# A nanobody interface with a VapC family toxin

The target was a type II toxin-antitoxin system VapC family toxin from Candidatus Planktophila versatilis.

Target sequence: MLLDSSVLIAILNPEDKHHQIAVDSFSESHRYQFSALSITEVLPAAFKAGTSQAVMGKLLQIATEIIALDSQIAELAASIRVSQGLKTPDAIISASATQTKAQLWTLDAKLAKAHKGARLLA

Starting nanobody (VHH) sequence: EVQLVESGGGLVQPGGSLRLSCAASGVTFSTIQMGWFRQAPGKGREFVATHSRFASPDRTNYADSVKGRFTISRDNAGNSVYLQMNSLRAEDTAVYYCLFAQYLTDNHPRIRVYWGQGTQVTVSS

In silico complex, binder last:
């Protein structure tokens, strides 16, 4: 499974309204991935709080692979922006899941509707 | 397949020293980061130290709680990482885990993360 930034934020933040759903959906018997873009979306708050190393450690415990943005994923993301009307971050995440043949998990209903086969956790 | 084996844990008195080792098998020179994390009973796993090969010289980072007392190093020939722990305190008691991050391009570019099974460090009188 490839985890959208919304799912990562929900897992990492006990005060997130979707925290329990995200944690309950998680199984150690599955392999999880996320896009390197999600680091850019998750870590700014941690840098401001001086906790970036701790939060990065938690991200590394959640997933076994971090998917880089290469030119093939970027080209596919550009196509998805046009066909699905997604903003760049969501298009990159959708393209990453497509390219790695992983099921996309998200808490964002718009992304779940746009990406066929996505799992909306809430 | 990459396998990580930690060793060097044990029981030590406050103010004592230990040297942890982590040996990796199945790893290539594409290993870009090595590190140590620890988990005390009833707490989450927390960052201790990292050694990165992205910069010249190699970059090291430490948690504030261990800075000046702990030193991370690596053996280039053996794909091993070490944690020298000096001036140990009761709050350093935890299971210590090593981490390796490997850059892979055999399919699509990605970083794969491996964790060891852990070694117990106990600091007690």
């Amino acid at each position: 499974m490839l985890l959208d930034s919304s799912v990562l934020i929900a897992i990492l933040n006990p005060e997130d309204k979707h925290h329990q759903i995200a944690v309950d959906s998680f199984s150690e018997s599955h392999r999880y991935q996320f896009s390197a873009l999600s680091i850019t979306e998750v870590l700014p708050a941690a840098f401001k709080a001086g906790t970036s190393q701790a939060v990065m450690g938690k991200l590394l415990q959640i997933a076994t692979e971090i998917i880089a943005l290469d030119s093939q994923i970027a080209e596919l993301a550009a196509s998805i922006r046009v066909s699905q009307g997604l903003k760049t971050p969501d298009a990159i995440i959708s393209a990453s899941a497509t390219q790695t043949k992983a099921q996309l998990w998200t808490l964002d209903a718009k992304l779940a509707k746009a990406h066929k086969g996505a799992r909306l956790l809430a | 397949e990459v396998q990580l084996v930690e060793s060097g844990g044990g029981l030590v008195q406050p103010g004592g020293s230990l040297r942890l080792s982590c040996a990796a098998s199945g790893v290539t020179f594409s290993t870009i980061q090595m590190g140590w994390f620890r988990q005390a009973p009833g707490k989450g796993r927390e960052f201790v130290a990292t050694h990165s090969r992205f910069a010249s010289p190699d970059r090291t980072n430490y948690a504030d709680s261990v800075k000046g007392r702990f030193t991370i190093s690596r053996d280039n020939a053996g794909n091993s990482v070490y944690l020298q722990m000096n001036s140990l305190r009761a709050e350093d008691t935890a299971v210590y885990y090593c981490l390796f991050a490997q850059y892979l391009t055999d399919n699509h570019p990605r970083i794969r993360v491996y964790w060891g099974q852990g070694t117990q460090v106990t600091v007690s009188s």

Residues are numbered sequentially along each chain, without an antibody numbering scheme. All structures and outcomes came from structure prediction and may not match real binding.

The site comprised a target helix (Gln53, Gly57, Leu60, Gln61), a strand with its flanking loops (Thr64 to Asp70), and nearby Thr100. The binder's CDR3 ran along the strand, with backbone hydrogen bonds from Pro109, Ile111 and Val113 to target Ala68, Ile66 and Thr64, respectively. Binder Leu99 and framework residues Phe37, Arg45, Phe47 and Trp115 covered the helix.

Each candidate was made from the best design so far, called the baseline, and compared with it. All changes were in the binder.

## CDR3 along the target strand

Per the model, changing proline 109 to arginine, arginine 110 to glycine and isoleucine 111 to aspartate probably impaired recognition severely. Pro109 had rested against target Asp70, Arg110 had formed a salt bridge with Glu65, and Ile111 had paired with the Ile66 backbone. The candidate could not be placed reliably. Losing the bridge, loosening the backbone and putting a charge near a hydrophobic residue were all plausible causes.

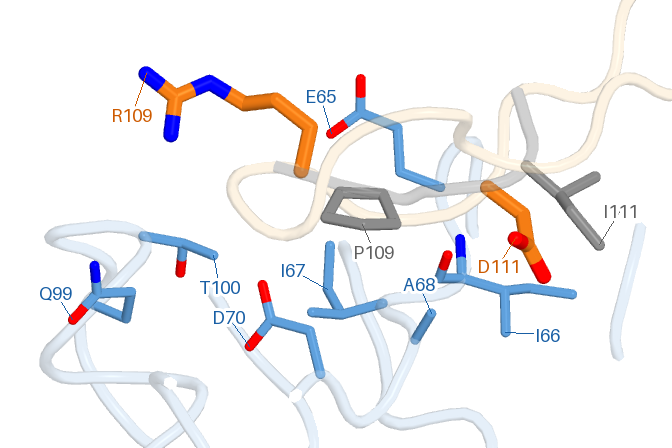
Proline 109 to arginine and isoleucine 111 to aspartate, overlaid on the baseline pose near target Ile66, Ala68 and Asp70, with old side chains gray, new ones orange and target residues blue. These views use one predicted model apiece and draw its polar contacts as dashes; the text counts only contacts that most of the models share.

The candidate with proline 109 to leucine and isoleucine 111 to threonine behaved in prediction as a badly compromised binder. Its orientation was uncertain, although Arg110 was retained. Leucine lacks the ring that restrains proline's backbone, and threonine is more polar than isoleucine, so either may have disturbed pairing with target Ala68 and Ile66.

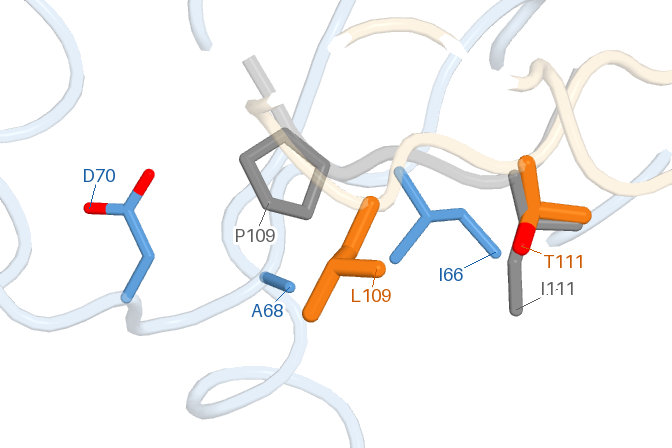
Proline 109 to leucine and isoleucine 111 to threonine, with target Ile66, Ala68 and Asp70.

The expected effect of leucine 99 to phenylalanine with arginine 112 to isoleucine was to reduce binding. Leu99 had touched target Leu60, and Arg112 had formed a salt bridge with Glu65. No dependable arrangement emerged for the candidate. Isoleucine could not replace the charge, and phenylalanine may have fitted poorly against the helix.

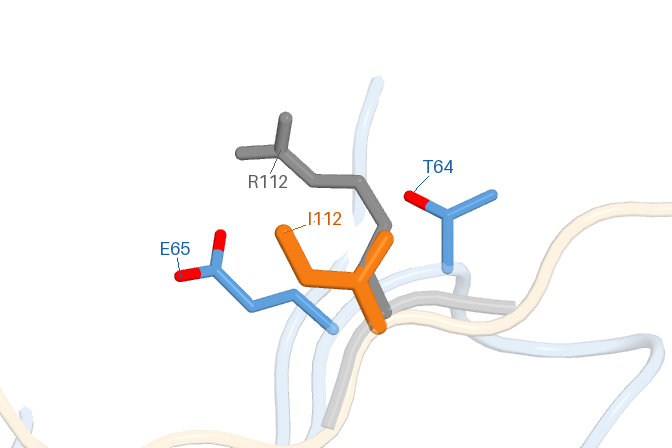
Arginine 112 to isoleucine, with target Thr64 and Glu65.

According to the model, arginine 110 to serine with valine 113 to lysine greatly weakened recognition. The docking was again uncertain. Serine could not reproduce the salt bridge to target Glu65, while lysine brought a charge to where valine had met the nonpolar Leu60.

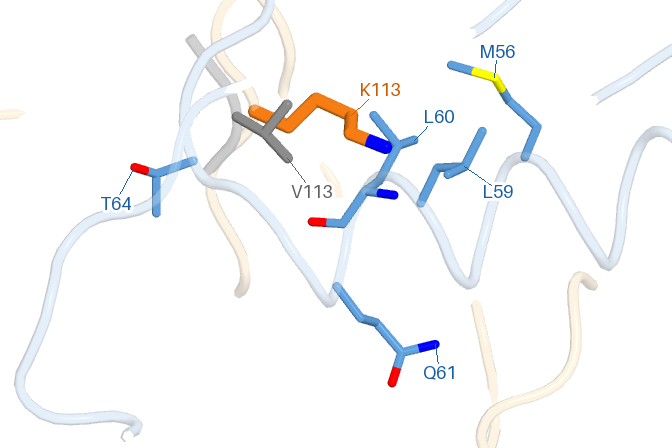
Valine 113 to lysine, overlaid on the baseline pose near target Leu60, Gln61 and Thr64.

The candidate with histidine 108 to tyrosine and isoleucine 111 to leucine was a predicted improvement and became the baseline. Tyr108 kept histidine's contacts with target Ile67 and Thr100 and added hydrogen bonds to target Gln33 and Glu65, consistent with the longer reach of its hydroxyl. Leu111 preserved the backbone bond to Ile66 and now also nestled against that residue. Binder Pro109 and Arg110 gained packing with Ala68 and Glu65, respectively. Either change, or both, could have supplied the benefit.

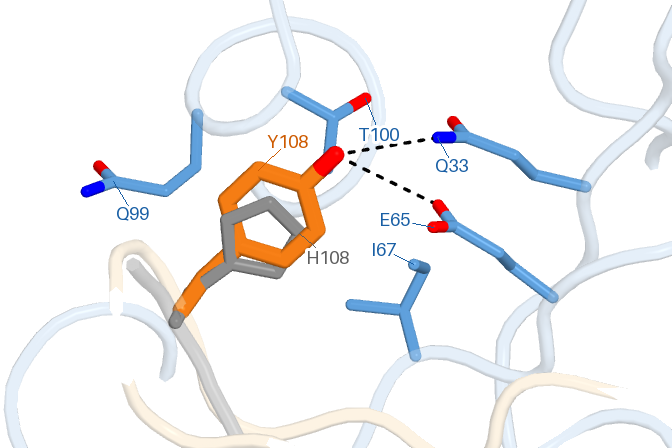
Histidine 108 to tyrosine, with target Gln33, Glu65, Ile67 and Thr100.

Together, tyrosine 103 to asparagine, tyrosine 108 to arginine and leucine 111 to phenylalanine were computed to reduce binding sharply. Tyr103 had only grazed target Ala68, whereas the other positions were well engaged. With no trustworthy placement, the cause remained open. Flexible arginine may have replaced the ring poorly over target Ile67, or phenylalanine may have crowded Ile66.

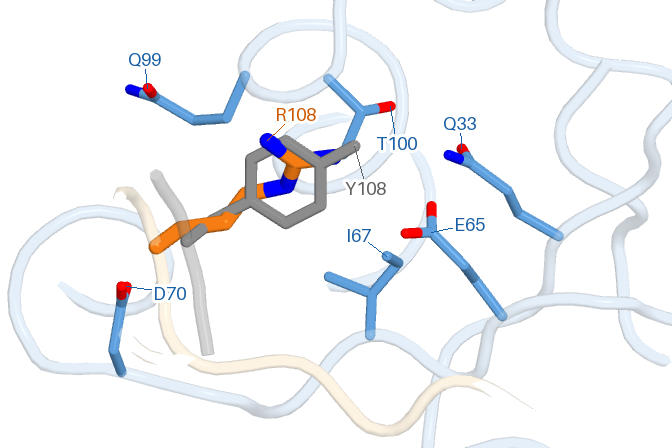
Tyrosine 108 to arginine, with target Gln33, Glu65, Ile67 and Thr100.

## Around target Leu60 and Ile66

Per the model, serine 52 to leucine with valine 113 to leucine probably left recognition intact. Position 52, in CDR2, had no lasting target contact before or after. Leu113 retained valine's contact with target Leu60 and backbone bond to Thr64, and added packing against Thr64 and Ile66. Binder Tyr108 also reached target Gln99. The extra contacts brought no clear advantage, and the baseline was kept.

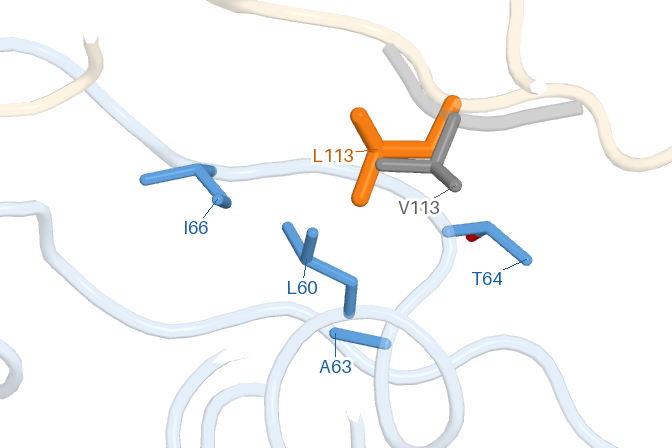
Valine 113 to leucine, with target Leu60, Thr64 and Ile66.

The candidate with leucine 99 to alanine and valine 113 to leucine behaved as a weaker binder in the model. Leu113 lay against target Leu60 and Thr64, but Ala99 no longer reached Leu60, and binder Trp115 lost its hydrogen bond to that residue's backbone. Since Leu113 had just been tolerated, reduced hydrophobic cover from position 99 was the likelier cause.

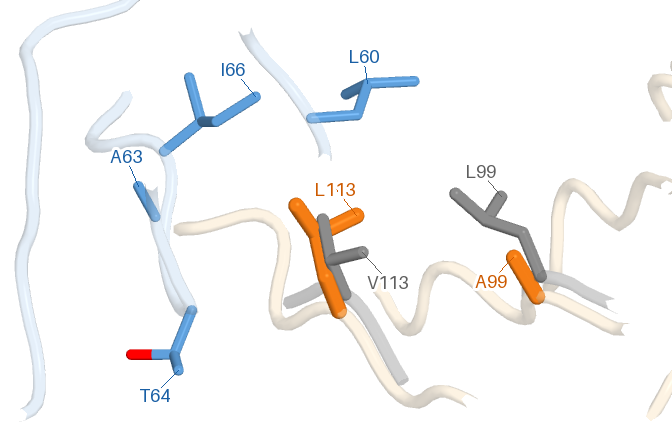
Valine 113 to leucine and leucine 99 to alanine, with target Leu60, Thr64 and Ile66.

What tyrosine 103 to tryptophan with leucine 111 to proline did to predicted binding was reduce it drastically. The model settled on no clear complex. Tryptophan enlarged a residue at the fringe, by target Ala68. Proline lacks an amide hydrogen and suits strands poorly, so it may have broken the pairing that Leu111 made with target Ile66.

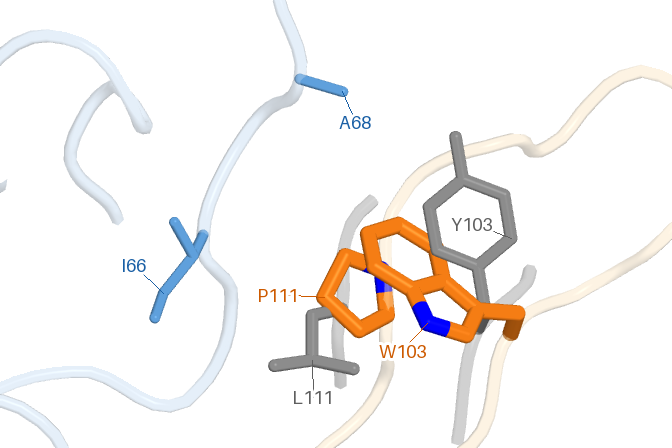
Leucine 111 to proline and tyrosine 103 to tryptophan, overlaid on the baseline pose near target Ile66 and Ala68.

In the model, tyrosine 103 to histidine with leucine 111 to asparagine probably impaired recognition. His103 lost the faint contact with target Ala68. Asn111 kept the backbone bond to Ile66 but not the packing, suggesting that a short polar side chain was a poor neighbour for this hydrophobic residue.

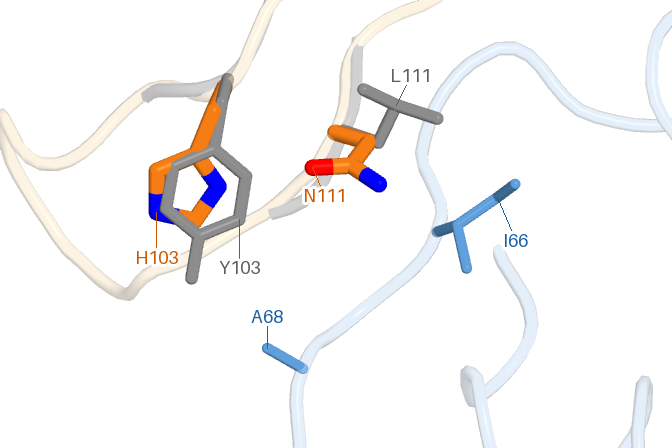
Leucine 111 to asparagine and tyrosine 103 to histidine, with target Ile66 and Ala68.

## CDR1, CDR2 and the base of CDR3

The candidate with glutamine 33 to isoleucine, phenylalanine 54 to serine and valine 113 to leucine was modelled as an improved binder and became the baseline. Binder positions 33 (CDR1) and 54 (CDR2) stayed clear of the target, while Leu113 again added packing against Thr64. In the framework, Phe37 gained contact with target Gln61 and Asn61 formed a hydrogen bond to target Gln53, although Trp115 disengaged from Leu60. Leu113 had brought no gain in earlier combinations, so the other changes may have helped indirectly, perhaps by altering how the framework met the helix.

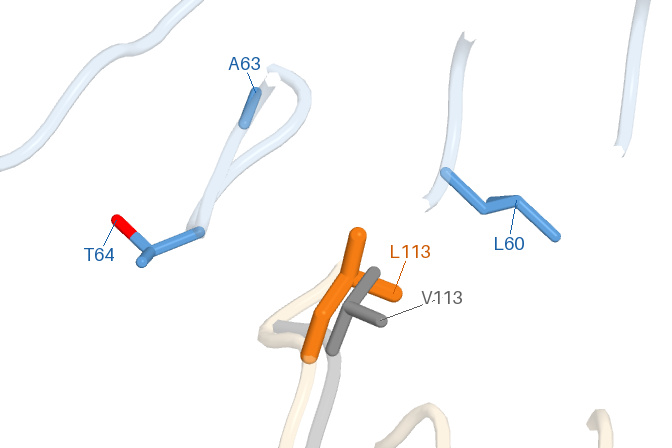
Valine 113 to leucine, with target Leu60, Ala63 and Thr64.

The computed effect of phenylalanine 29 to glycine with serine 30 to glutamate was to improve binding, and both were carried forward. Neither CDR1 position engaged the target steadily before or after, so the contacts did not explain the gain.

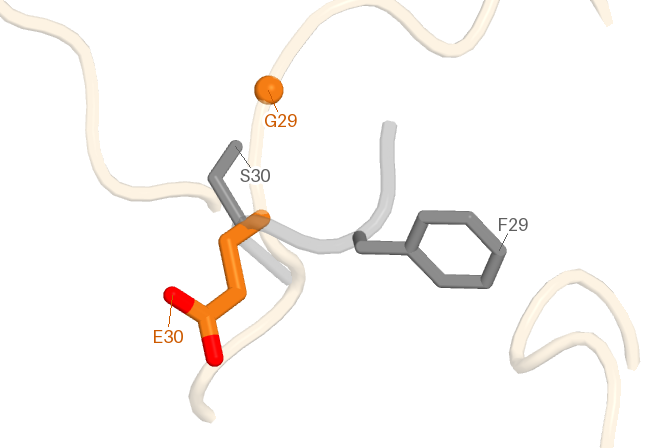
Phenylalanine 29 to glycine and serine 30 to glutamate, with the earlier binder overlaid on the new pose and no target residue near enough to draw.

Per the model, leucine 111 to glutamine with leucine 113 to aspartate probably impaired recognition heavily. Gln111 kept both the backbone bond and the packing with target Ile66. Asp113 kept its backbone bond to Thr64 but lost packing against Leu60 and Thr64. A carboxylate beside this nonpolar patch was a likely liability, though glutamine may have contributed.

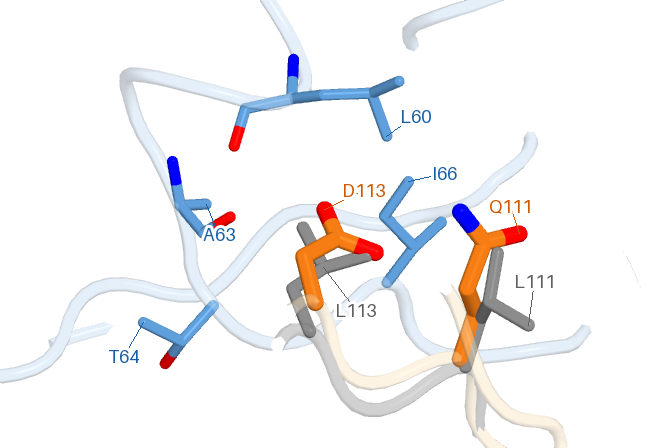
Leucine 111 to glutamine and leucine 113 to aspartate, with target Leu60, Thr64 and Ile66.

The candidate with tyrosine 103 to tryptophan and leucine 113 to phenylalanine was predicted to be a compromised binder. Trp103 pressed more closely against target Ala68, Phe113 extended its contacts to Glu65 and Ile66, and the binder Tyr62 backbone bonded to target Gln53. However, binder Tyr108 lost its hydrogen bond to Glu65, Leu111 its packing with Ile66, and Asn61 its packing with Gln53. The larger rings may have made their contacts by displacing their neighbours.

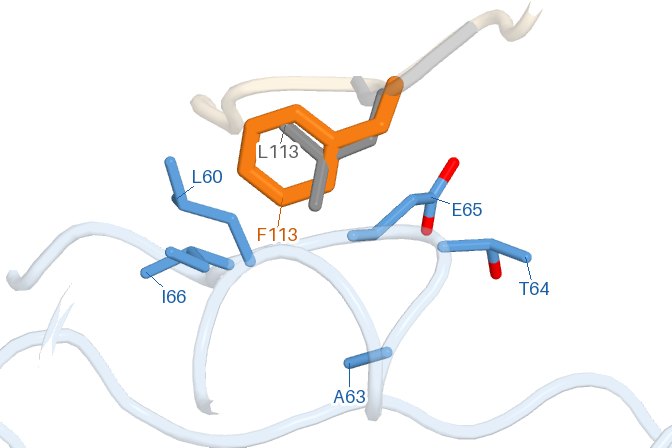
Leucine 113 to phenylalanine, with target Leu60, Thr64, Glu65 and Ile66.

## The periphery and target Glu65

What aspartate 58 to glutamate, tyrosine 103 to arginine and aspartate 106 to glycine did to modelled binding was essentially nothing, and they were not adopted. Positions 58 (CDR2) and 106 (CDR3) remained away from the target, and Arg103 gave up only the marginal touch on target Ala68. This suggested that position 103 contributed little.

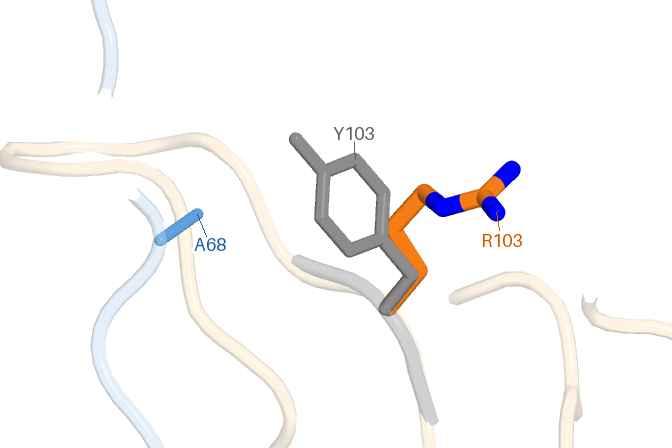
Tyrosine 103 to arginine, with target Ala68.

According to the model, proline 109 to valine, arginine 110 to alanine and leucine 111 to glutamine greatly impaired recognition. The backbone bonds to target Ala68 and Ile66 survived, but packing against both was lost. Ala110 merely brushed the strand, without the salt bridge to Glu65. The unchanged binder Tyr108 also lost its hydrogen bonds and its contact with target Ile67. Backbone pairing apparently could not compensate for the missing side-chain support.

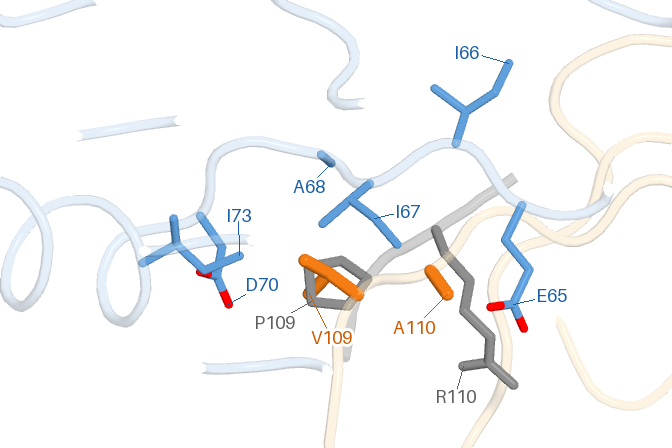
Proline 109 to valine and arginine 110 to alanine, with target Glu65, Ile67, Ala68 and Asp70.

The candidate with tyrosine 103 to isoleucine and arginine 112 to threonine behaved in prediction as a poorer binder. Ile103 fell short of target Ala68, and Thr112 only skimmed Thr64 and Glu65. The change relieved the proximity of Arg112 to the like-charged target Arg31, but losing the salt bridge and packing with Glu65 probably cost more.

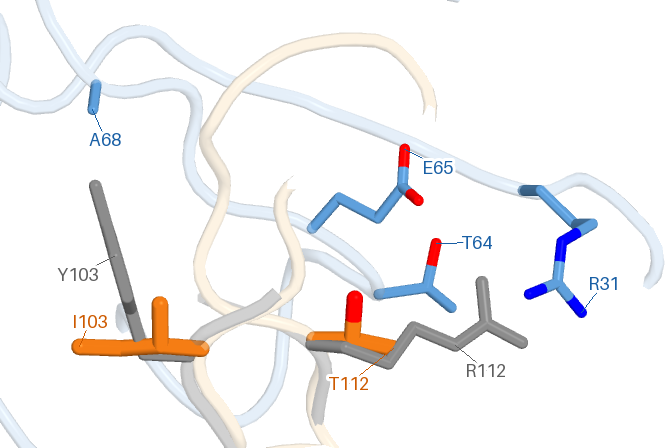
Arginine 112 to threonine and tyrosine 103 to isoleucine, with target Arg31, Thr64, Glu65 and Ala68.

## The assembled interface

The best design carried Gly29, Glu30, Ile33, Ser54, Tyr108, Leu111 and Leu113. It was predicted to bind far better than the starting nanobody, with a confidently modelled interface.

Final sequence: EVQLVESGGGLVQPGGSLRLSCAASGVTGETIIMGWFRQAPGKGREFVATHSRSASPDRTNYADSVKGRFTISRDNAGNSVYLQMNSLRAEDTAVYYCLFAQYLTDNYPRLRLYWGQGTQVTVSS

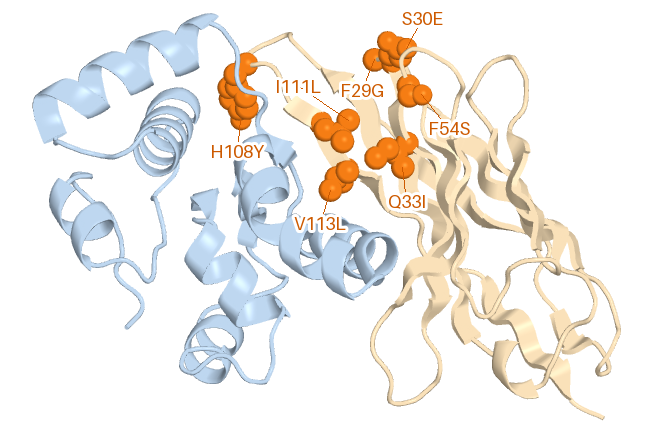
The final complex, with the target pale blue, the binder pale orange and side chains that differ from the start as orange spheres.

For this target, the predictions favored a CDR3 that paired with the backbone of Thr64, Ile66 and Ala68 and supported that pairing with well-fitted side chains. The preferred binder residues were a tyrosine at 108 to cover target Ile67 and reach Gln33 and Glu65, a proline at 109, and arginines at 110 and 112 to engage Glu65. Medium-sized aliphatic residues at 99, 111 and 113 suited the hydrophobic patch of target Leu60 and Ile66, while framework Phe37, Arg45, Phe47, Asn61 and Trp115 held the helix.

The predictions disfavored candidates that removed either arginine or Pro109, shortened Leu99, put polar residues or proline at 111, put a charge at 113, or placed phenylalanine at 99, 111 or 113. Position 103 appeared more permissive, and some gains came with CDR1 and CDR2 changes outside the contact surface. Because every candidate combined changes, the preference at each position remains an inference.